Researcher: The binder covers a patch of loops and adjoining helices on a bacterial thioredoxin-dependent peroxiredoxin, where prolines, phenylalanines and leucines lie among polar and basic side chains. It is an 81-residue helical minibinder.

Target sequence: MLKEGDKLPFFDRLNQKDEAVKSEQFIGKKPLVVFFYPKNFTPGCTAEVCSFRDKYADFLEYGAEVIGVSVDSVRSHERFASSFDLPYSLLSDSDKSLQEAFKINPQFFGVLTRRVTFVFDKEGKLTLAHDSLNPISHIYKALKALKSETVV

Starting binder: SEKKILEAAQKAYDEILKENGYKPEDFESPEALKLHKEVQKEMGKRIKERLPDVELSEDEIQELFIAAVILREKKEAAEAQ

The two are predicted to dock like this:
């Protein structure tokens, strides 16, 4: 898994609206929260994305952006984001290249992507990697990491 | 033993779907969240019956449920070819 101080990995992916989301858009500009979840339309994952939605204004107040990542297709992400009114981008990692770039170890012989949230500062340096089965802890930990960043 | 746990979860999920006539699509809406909880509870019970020495938390059973969903989707995609 990525460690504190590691750089934001390169990515250039389409979100659920077929818009390009590129890692370079954030480096030198704003903090970034990237959260990995296993699968659209499951209760733990649904609770997680809705909690990030409910707290999205708080993330924006810190100047941060939020991105979710799962192995689901762009079409599935469109349905998921529409069904739950998600205001942030979801990126498809169907080839698992993003979880490899973030050095996430899969579970169950590669079947299951781990639930991990990464926070990067404005310079693209990792300040938090939170690996937890508890979907809601990810939101609290990400906000806490952003608060700590503003003190320095 | 991780392989045995995953196999038990996959069997439990497939059995529950067959016995109740559920389709994977039945789980893809906000209205299905109660159904998720019921299936997750039943899966935990069936895994314990097959592997009585294994202790799993509710969070671990939830992750196994998601793994079973993914494996079933792969199986169905292969059968549709």
């Amino acid at each position: 898994m990525l460690k504190e101080g590691d750089k934001l990995p390169f990515f250039d992916r389409l979100n659920q609206k077929d818009e390009a989301v590129k890692s370079e858009q954030f480096i030198g500009k704003k903090p970034l929260v990237v959260f990995f979840y296993p699968k659209n339309f499951t209760p733990g994952c649904t609770a997680e994305v809705c909690s990030f939605r409910d707290k999205y204004a708080d993330f924006l107040e810190y100047g941060a952006e939020v991105i979710g990542v799962s192995v689901d297709s762009v079409r599935s992400h469109e349905r998921f984001a529409s069904s739950f009114d998600l205001p942030y981008s979801l990126l498809s990692d169907s080839d698992k290249s993003l979880q490899e770039a973030f050095k996430i170890n899969p579970q169950f012989f590669g079947v299951l992507t781990r639930r991990v949230t990464f926070v990067f500062d404005k310079e693209g340096k990792l300040t938090l990697a939170h690996d937890s089965l508890n979907p809601i802890s990810h939101i609290y930990k990400a906000l806490k990491a952003l608060k700590s960043e503003t003190v320095v | 033993s991780e392989k045995k746990i995953l196999e038990a979860a996959q069997k439990a999920y497939d059995e529950i779907l067959k016995e109740n006539g559920y389709k994977p699509e039945d789980f893809e809406s906000p209205e299905a969240l109660k159904l998720h909880k019921e299936v997750q509870k039943e899966m935990g019970k069936r895994i314990k019956e097959r592997l009585p020495d294994v202790e799993l938390s509710e969070d671990e059973i939830q992750e196994l449920f998601i793994a079973a969903v993914i494996l079933r989707e792969k199986k169905e995609a292969a059968e549709a070819q």

Modeller: The structures and outcomes here are computed from a model, so they are plausible but have not been measured. Each trial makes substitutions in the best binder so far, called the reference, and is compared with it.

Researcher: What does H36->V do in the binder's second helix?

Modeller: The prediction is essentially unchanged. Histidine lies against target T42 and P43, while the smaller valine reaches only P43, so the T42 contact seems dispensable. The starting design remains the reference.

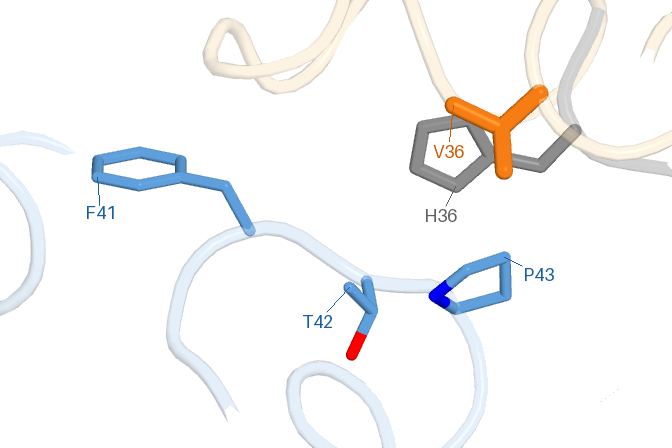
H36->V beside target F41, T42 and P43, with the old side chain gray, the new one orange and target residues blue. These views use one predicted model apiece and draw its polar contacts as dashes; only those that persist from model to model count as bonds in the text.

Researcher: What about E2->W in helix 1, with E63->K and E73->W in helix 3?

Modeller: That is a predicted loss. In the reference, E2 touches target F108, while E63 and E73 form salt bridges with target R115 and K39. The variant cannot be placed reliably, and no single substitution can be blamed.

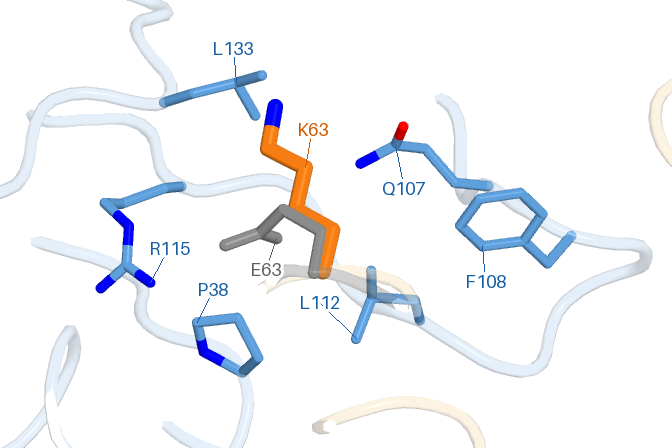
E63->K laid onto the reference pose, near target L112, R115 and L133.

Researcher: And K3->R and L6->F in helix 1, with L33->I in helix 2?

Modeller: They come out about level. R3 still meets target F109, F6 spans target F108 and F109, and I33 extends from target P43 to F41, T42 and T46. Binder E2 leaves target F108. The broader contact brings no clear benefit, and the substitutions are not kept.

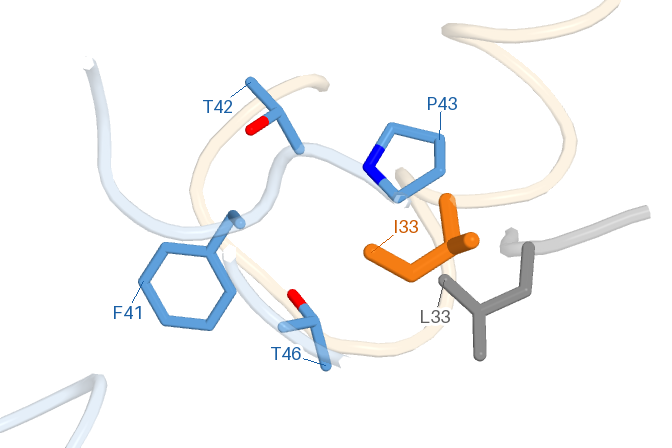
L33->I with target F41, T42, P43 and T46.

Researcher: How do I66->V, A67->G and L71->F fare in helix 3?

Modeller: They give a predicted loss. Originally, I66 nestles among target P38, K39, T42 and L112, A67 grazes the surface, and L71 meets target V111. The new pose is uncertain. Glycine may loosen the helix, but its effect is not isolated.

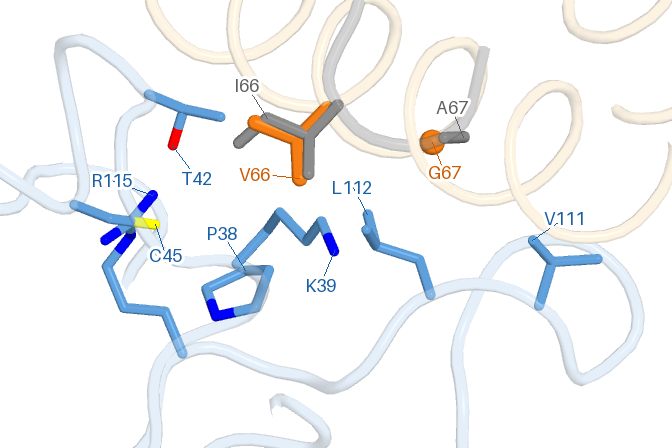
I66->V and A67->G near target P38, T42, V111 and L112.

Researcher: What happens with K3->A alone?

Modeller: There is no appreciable predicted change. Alanine touches target F109 as lysine does, suggesting that this contact needs neither length nor charge.

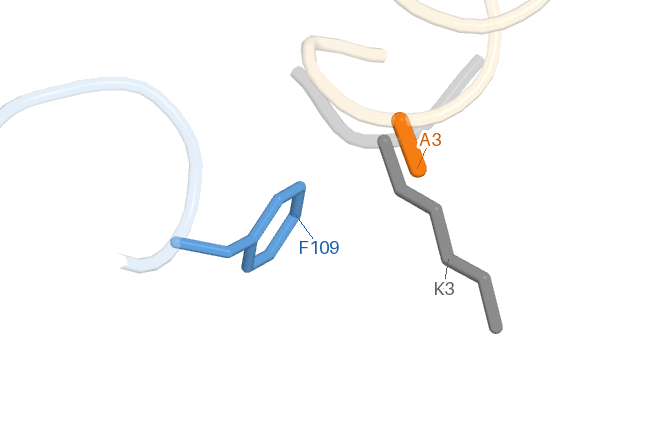
K3->A beside target F109.

Researcher: Suppose E28->F, in the loop before helix 2, comes with L33->R and A67->T?

Modeller: A loss is predicted. Phenylalanine cannot reproduce E28's salt bridge to target R79, and arginine puts a charge where leucine covers target P43. Either could matter, as could the threonine, but there is no dependable pose to inspect.

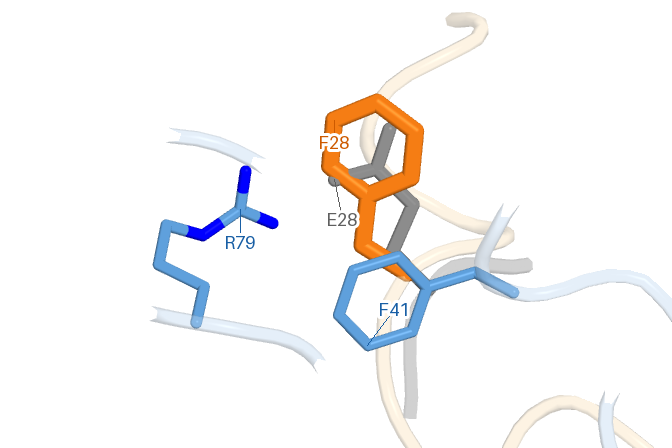
E28->F with target F41 and R79.

Researcher: What does E63->A do?

Modeller: It brings a large predicted gain and becomes the reference. Glutamate lies against target L112 and L133 and pairs with R115, whereas alanine only skims that area. Binder K37, D59 and Q62 now rest against target P43, N134 and G44, respectively. Perhaps holding a charge between leucines costs more than the salt bridge repays, and a small residue lets its neighbours settle.

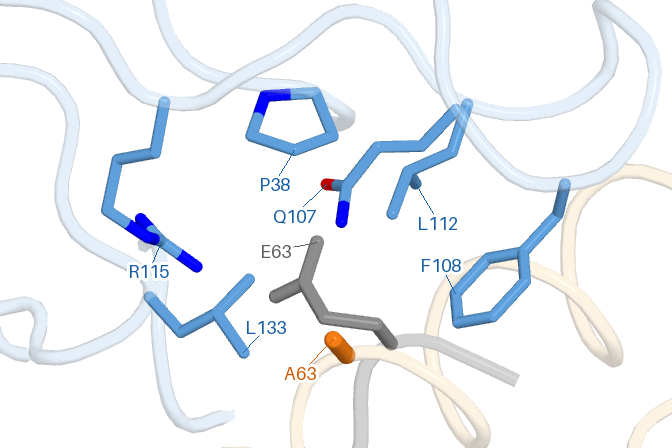
E63->A among target F108, L112, R115 and L133.

Researcher: With A63 in place, what about E2->D, F65->R and A67->L?

Modeller: The predicted loss is large. In the reference, E2 and A67 touch target F108, and F65 covers target P43. With the variant's placement unresolved, contacts cannot identify the cause.

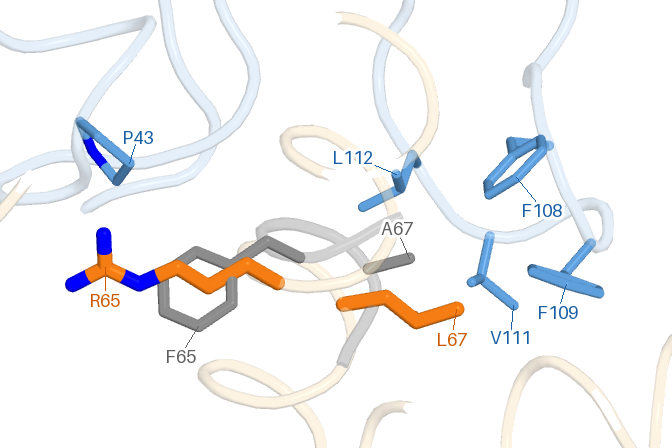
A67->L and F65->R near target P43, F108, F109 and V111.

Researcher: And A67->L by itself?

Modeller: This too is a large predicted loss. Leucine meets target F109 and V111 instead of F108, while binder L33 and K37 lose target P43. The extra bulk probably shifts the binder, disturbing the other side of the interface.

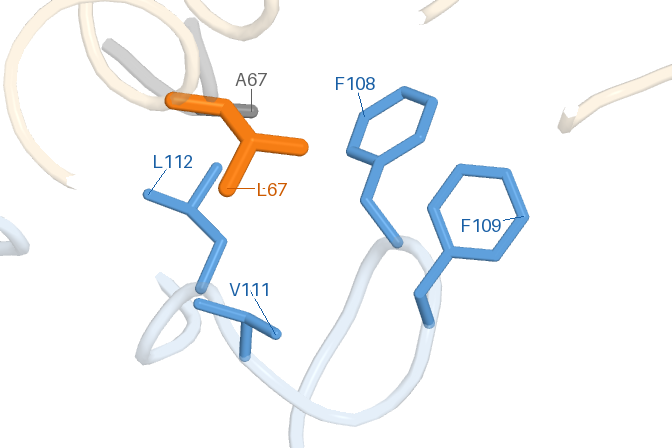
A67->L with target F108, F109, V111 and L112.

Researcher: What follows from E28->Q, with E60->N and V69->E in helix 3?

Modeller: A large predicted loss follows. Q28 exchanges the salt bridge to target R79 for a backbone hydrogen bond, and position 69 moves from target T42 to K39. Position 60 stays marginal, while binder Q62 loses its hydrogen bond to target R115. These effects cannot be separated.

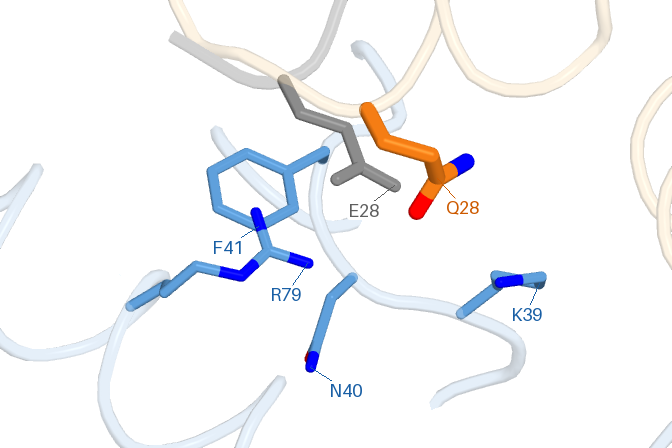
E28->Q near target K39, F41 and R79.

Researcher: How does L33->K compare?

Modeller: It shows a predicted loss. Leucine covers target P43 and T46, but lysine finds no lasting partner. The spot appears to prefer a nonpolar side chain, consistent with the earlier combinations containing isoleucine and arginine.

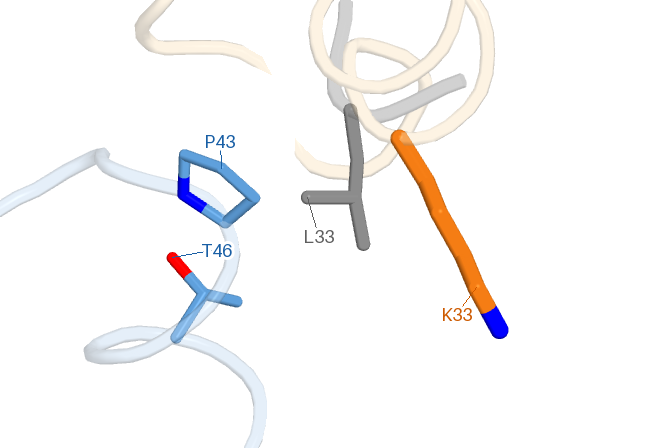
L33->K beside target P43 and T46.

Researcher: And Q40->D, further along helix 2?

Modeller: The model predicts a large loss. Glutamine only brushes target P43, and aspartate makes no stable contact, which hardly explains so much. The effect may be indirect, since the packing that binder K37, D59 and Q62 acquire with A63 disappears.

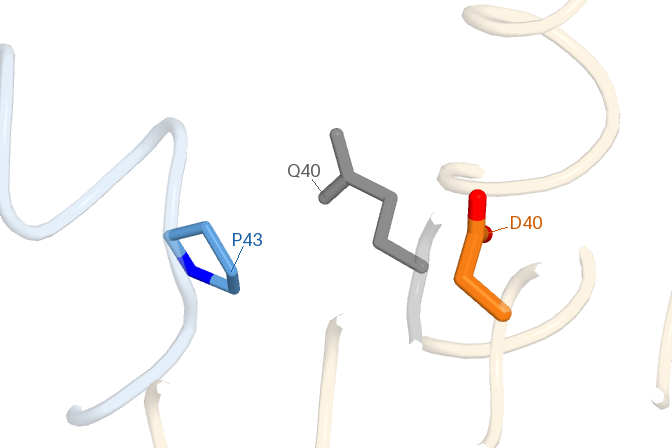
Q40->D near target P43.

Researcher: What about E2->D with the loop substitutions F27->W and E28->Q?

Modeller: Together they produce a large predicted loss. D2 lets go of target F108, and W27, like phenylalanine, scarcely reaches target F41. Q28 hydrogen-bonds to target S76 but lacks the R79 salt bridge. Every trial replacing E28 loses ground, which suggests that its charge helps, though none isolates it.

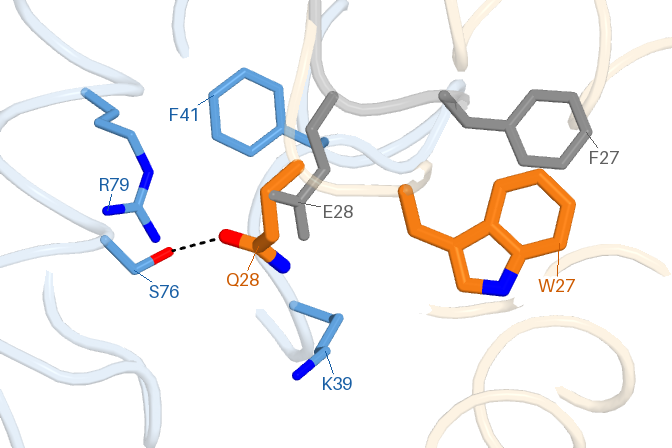
E28->Q and F27->W with target F41, S76 and R79.

Researcher: What do H36->Q, I66->D and I70->L do together?

Modeller: They yield a large predicted gain, and all three join A63 in the reference. Q36 preserves histidine's hydrogen bond to the backbone of target F41. L70 stays against target K39 and trades V111 for L112. D66 keeps isoleucine's contacts with target P38 and T42, adding a hydrogen bond to T42 and a salt bridge to R115. An acid seems well suited there, although this trial cannot apportion the credit.

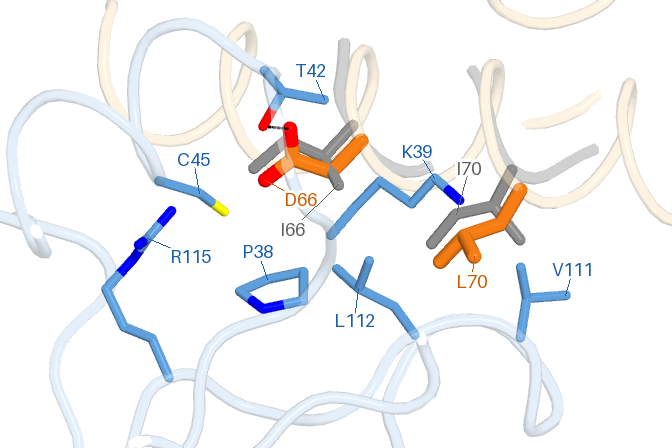
I66->D and I70->L among target P38, K39, T42, L112 and R115.

Researcher: From there, what does D66->T do?

Modeller: It causes a large predicted loss. Threonine touches target P38, K39, T42 and L112, much as isoleucine does, but loses both the hydrogen bond and the salt bridge. Binder helix 1 also loses its contacts with target F108 and F109. This suggests that aspartate's polar interactions matter beyond simply filling the space.

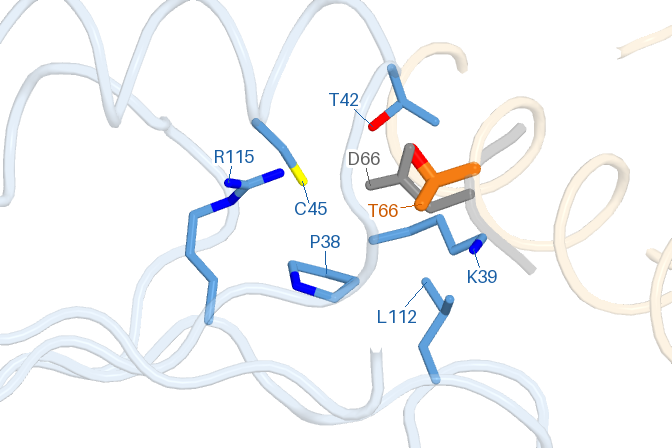
D66->T with target P38, K39, T42, L112 and R115.

Researcher: And K37->I in helix 2?

Modeller: The prediction holds steady. Both side chains lean on target P43, so the hydrocarbon part of lysine apparently serves as well as isoleucine. K37 stays.

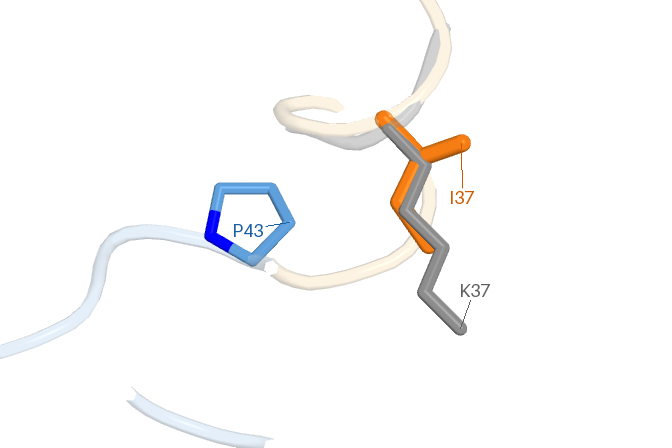
K37->I beside target P43.

Researcher: How about Q62->D in helix 3?

Modeller: Neither a clear gain nor a loss is predicted. Aspartate keeps the hydrogen bond to the backbone of target G44 and adds a salt bridge to R115. Binder D66 already pairs with that arginine, so another acid may add little. Q62 is retained.

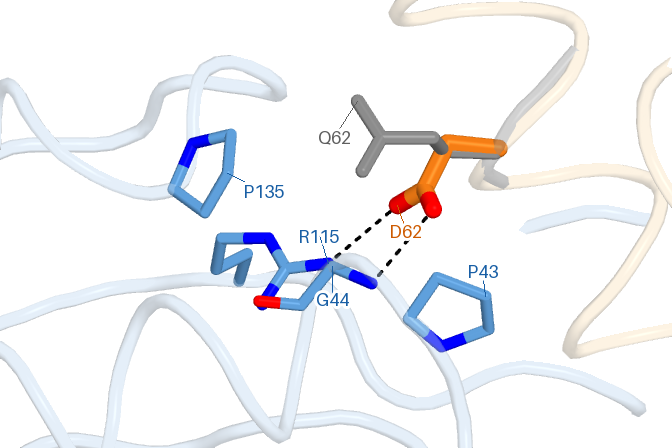
Q62->D near target G44 and R115.

Researcher: What does L70->V change?

Modeller: The predicted result is much the same. Valine keeps target K39 and meets V111 in place of L112, which binder D66 and A67 now touch. The neighbours may compensate for the shorter side chain. The reference keeps L70.

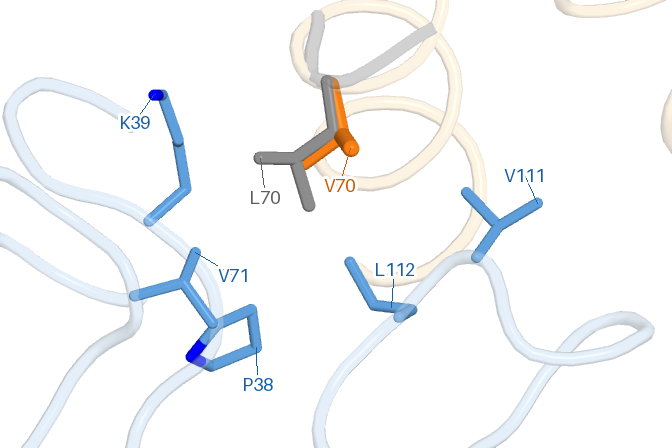
L70->V with target K39, V111 and L112.

Researcher: Which design is best overall?

Modeller: The one carrying H36->Q, E63->A, I66->D and I70->L. It shows a large predicted gain over the start, and its interface is modelled with confidence.

Final binder: SEKKILEAAQKAYDEILKENGYKPEDFESPEALKLQKEVQKEMGKRIKERLPDVELSEDEIQALFDAAVLLREKKEAAEAQ

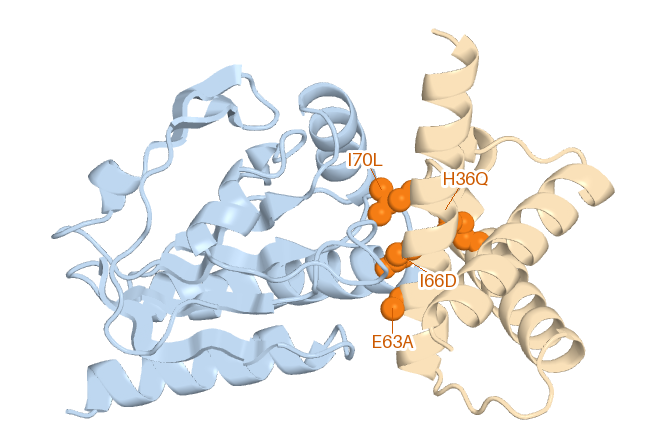
The whole final complex, with the target pale blue, the binder pale orange and side chains that differ from the start as orange spheres.

Researcher: So what does this target want from a binder?

Modeller: The predictions favor a helix 3 with aspartate at 66, facing target T42 and R115, and small alanines at 63 and 67 beside the target's hydrophobic F108 and L112. Where the acid sits matters: binder positions 62, 63 and 66 can all pair with target R115, yet the acid is favored at 66, better replaced at 63, and adds nothing evident at 62 once D66 is present.

Around that centre, they favor nonpolar cover for target P43, most clearly from binder position 33, with F65 alongside. Binder E28 near target R79 is probably worth keeping, though that evidence comes only from combined substitutions. Binder positions 3, 36, 37 and 70 are more tolerant. The changes to avoid, by these predictions, are leucine's bulk at 67, lysine at 33, aspartate at 40 and giving up the acid at 66.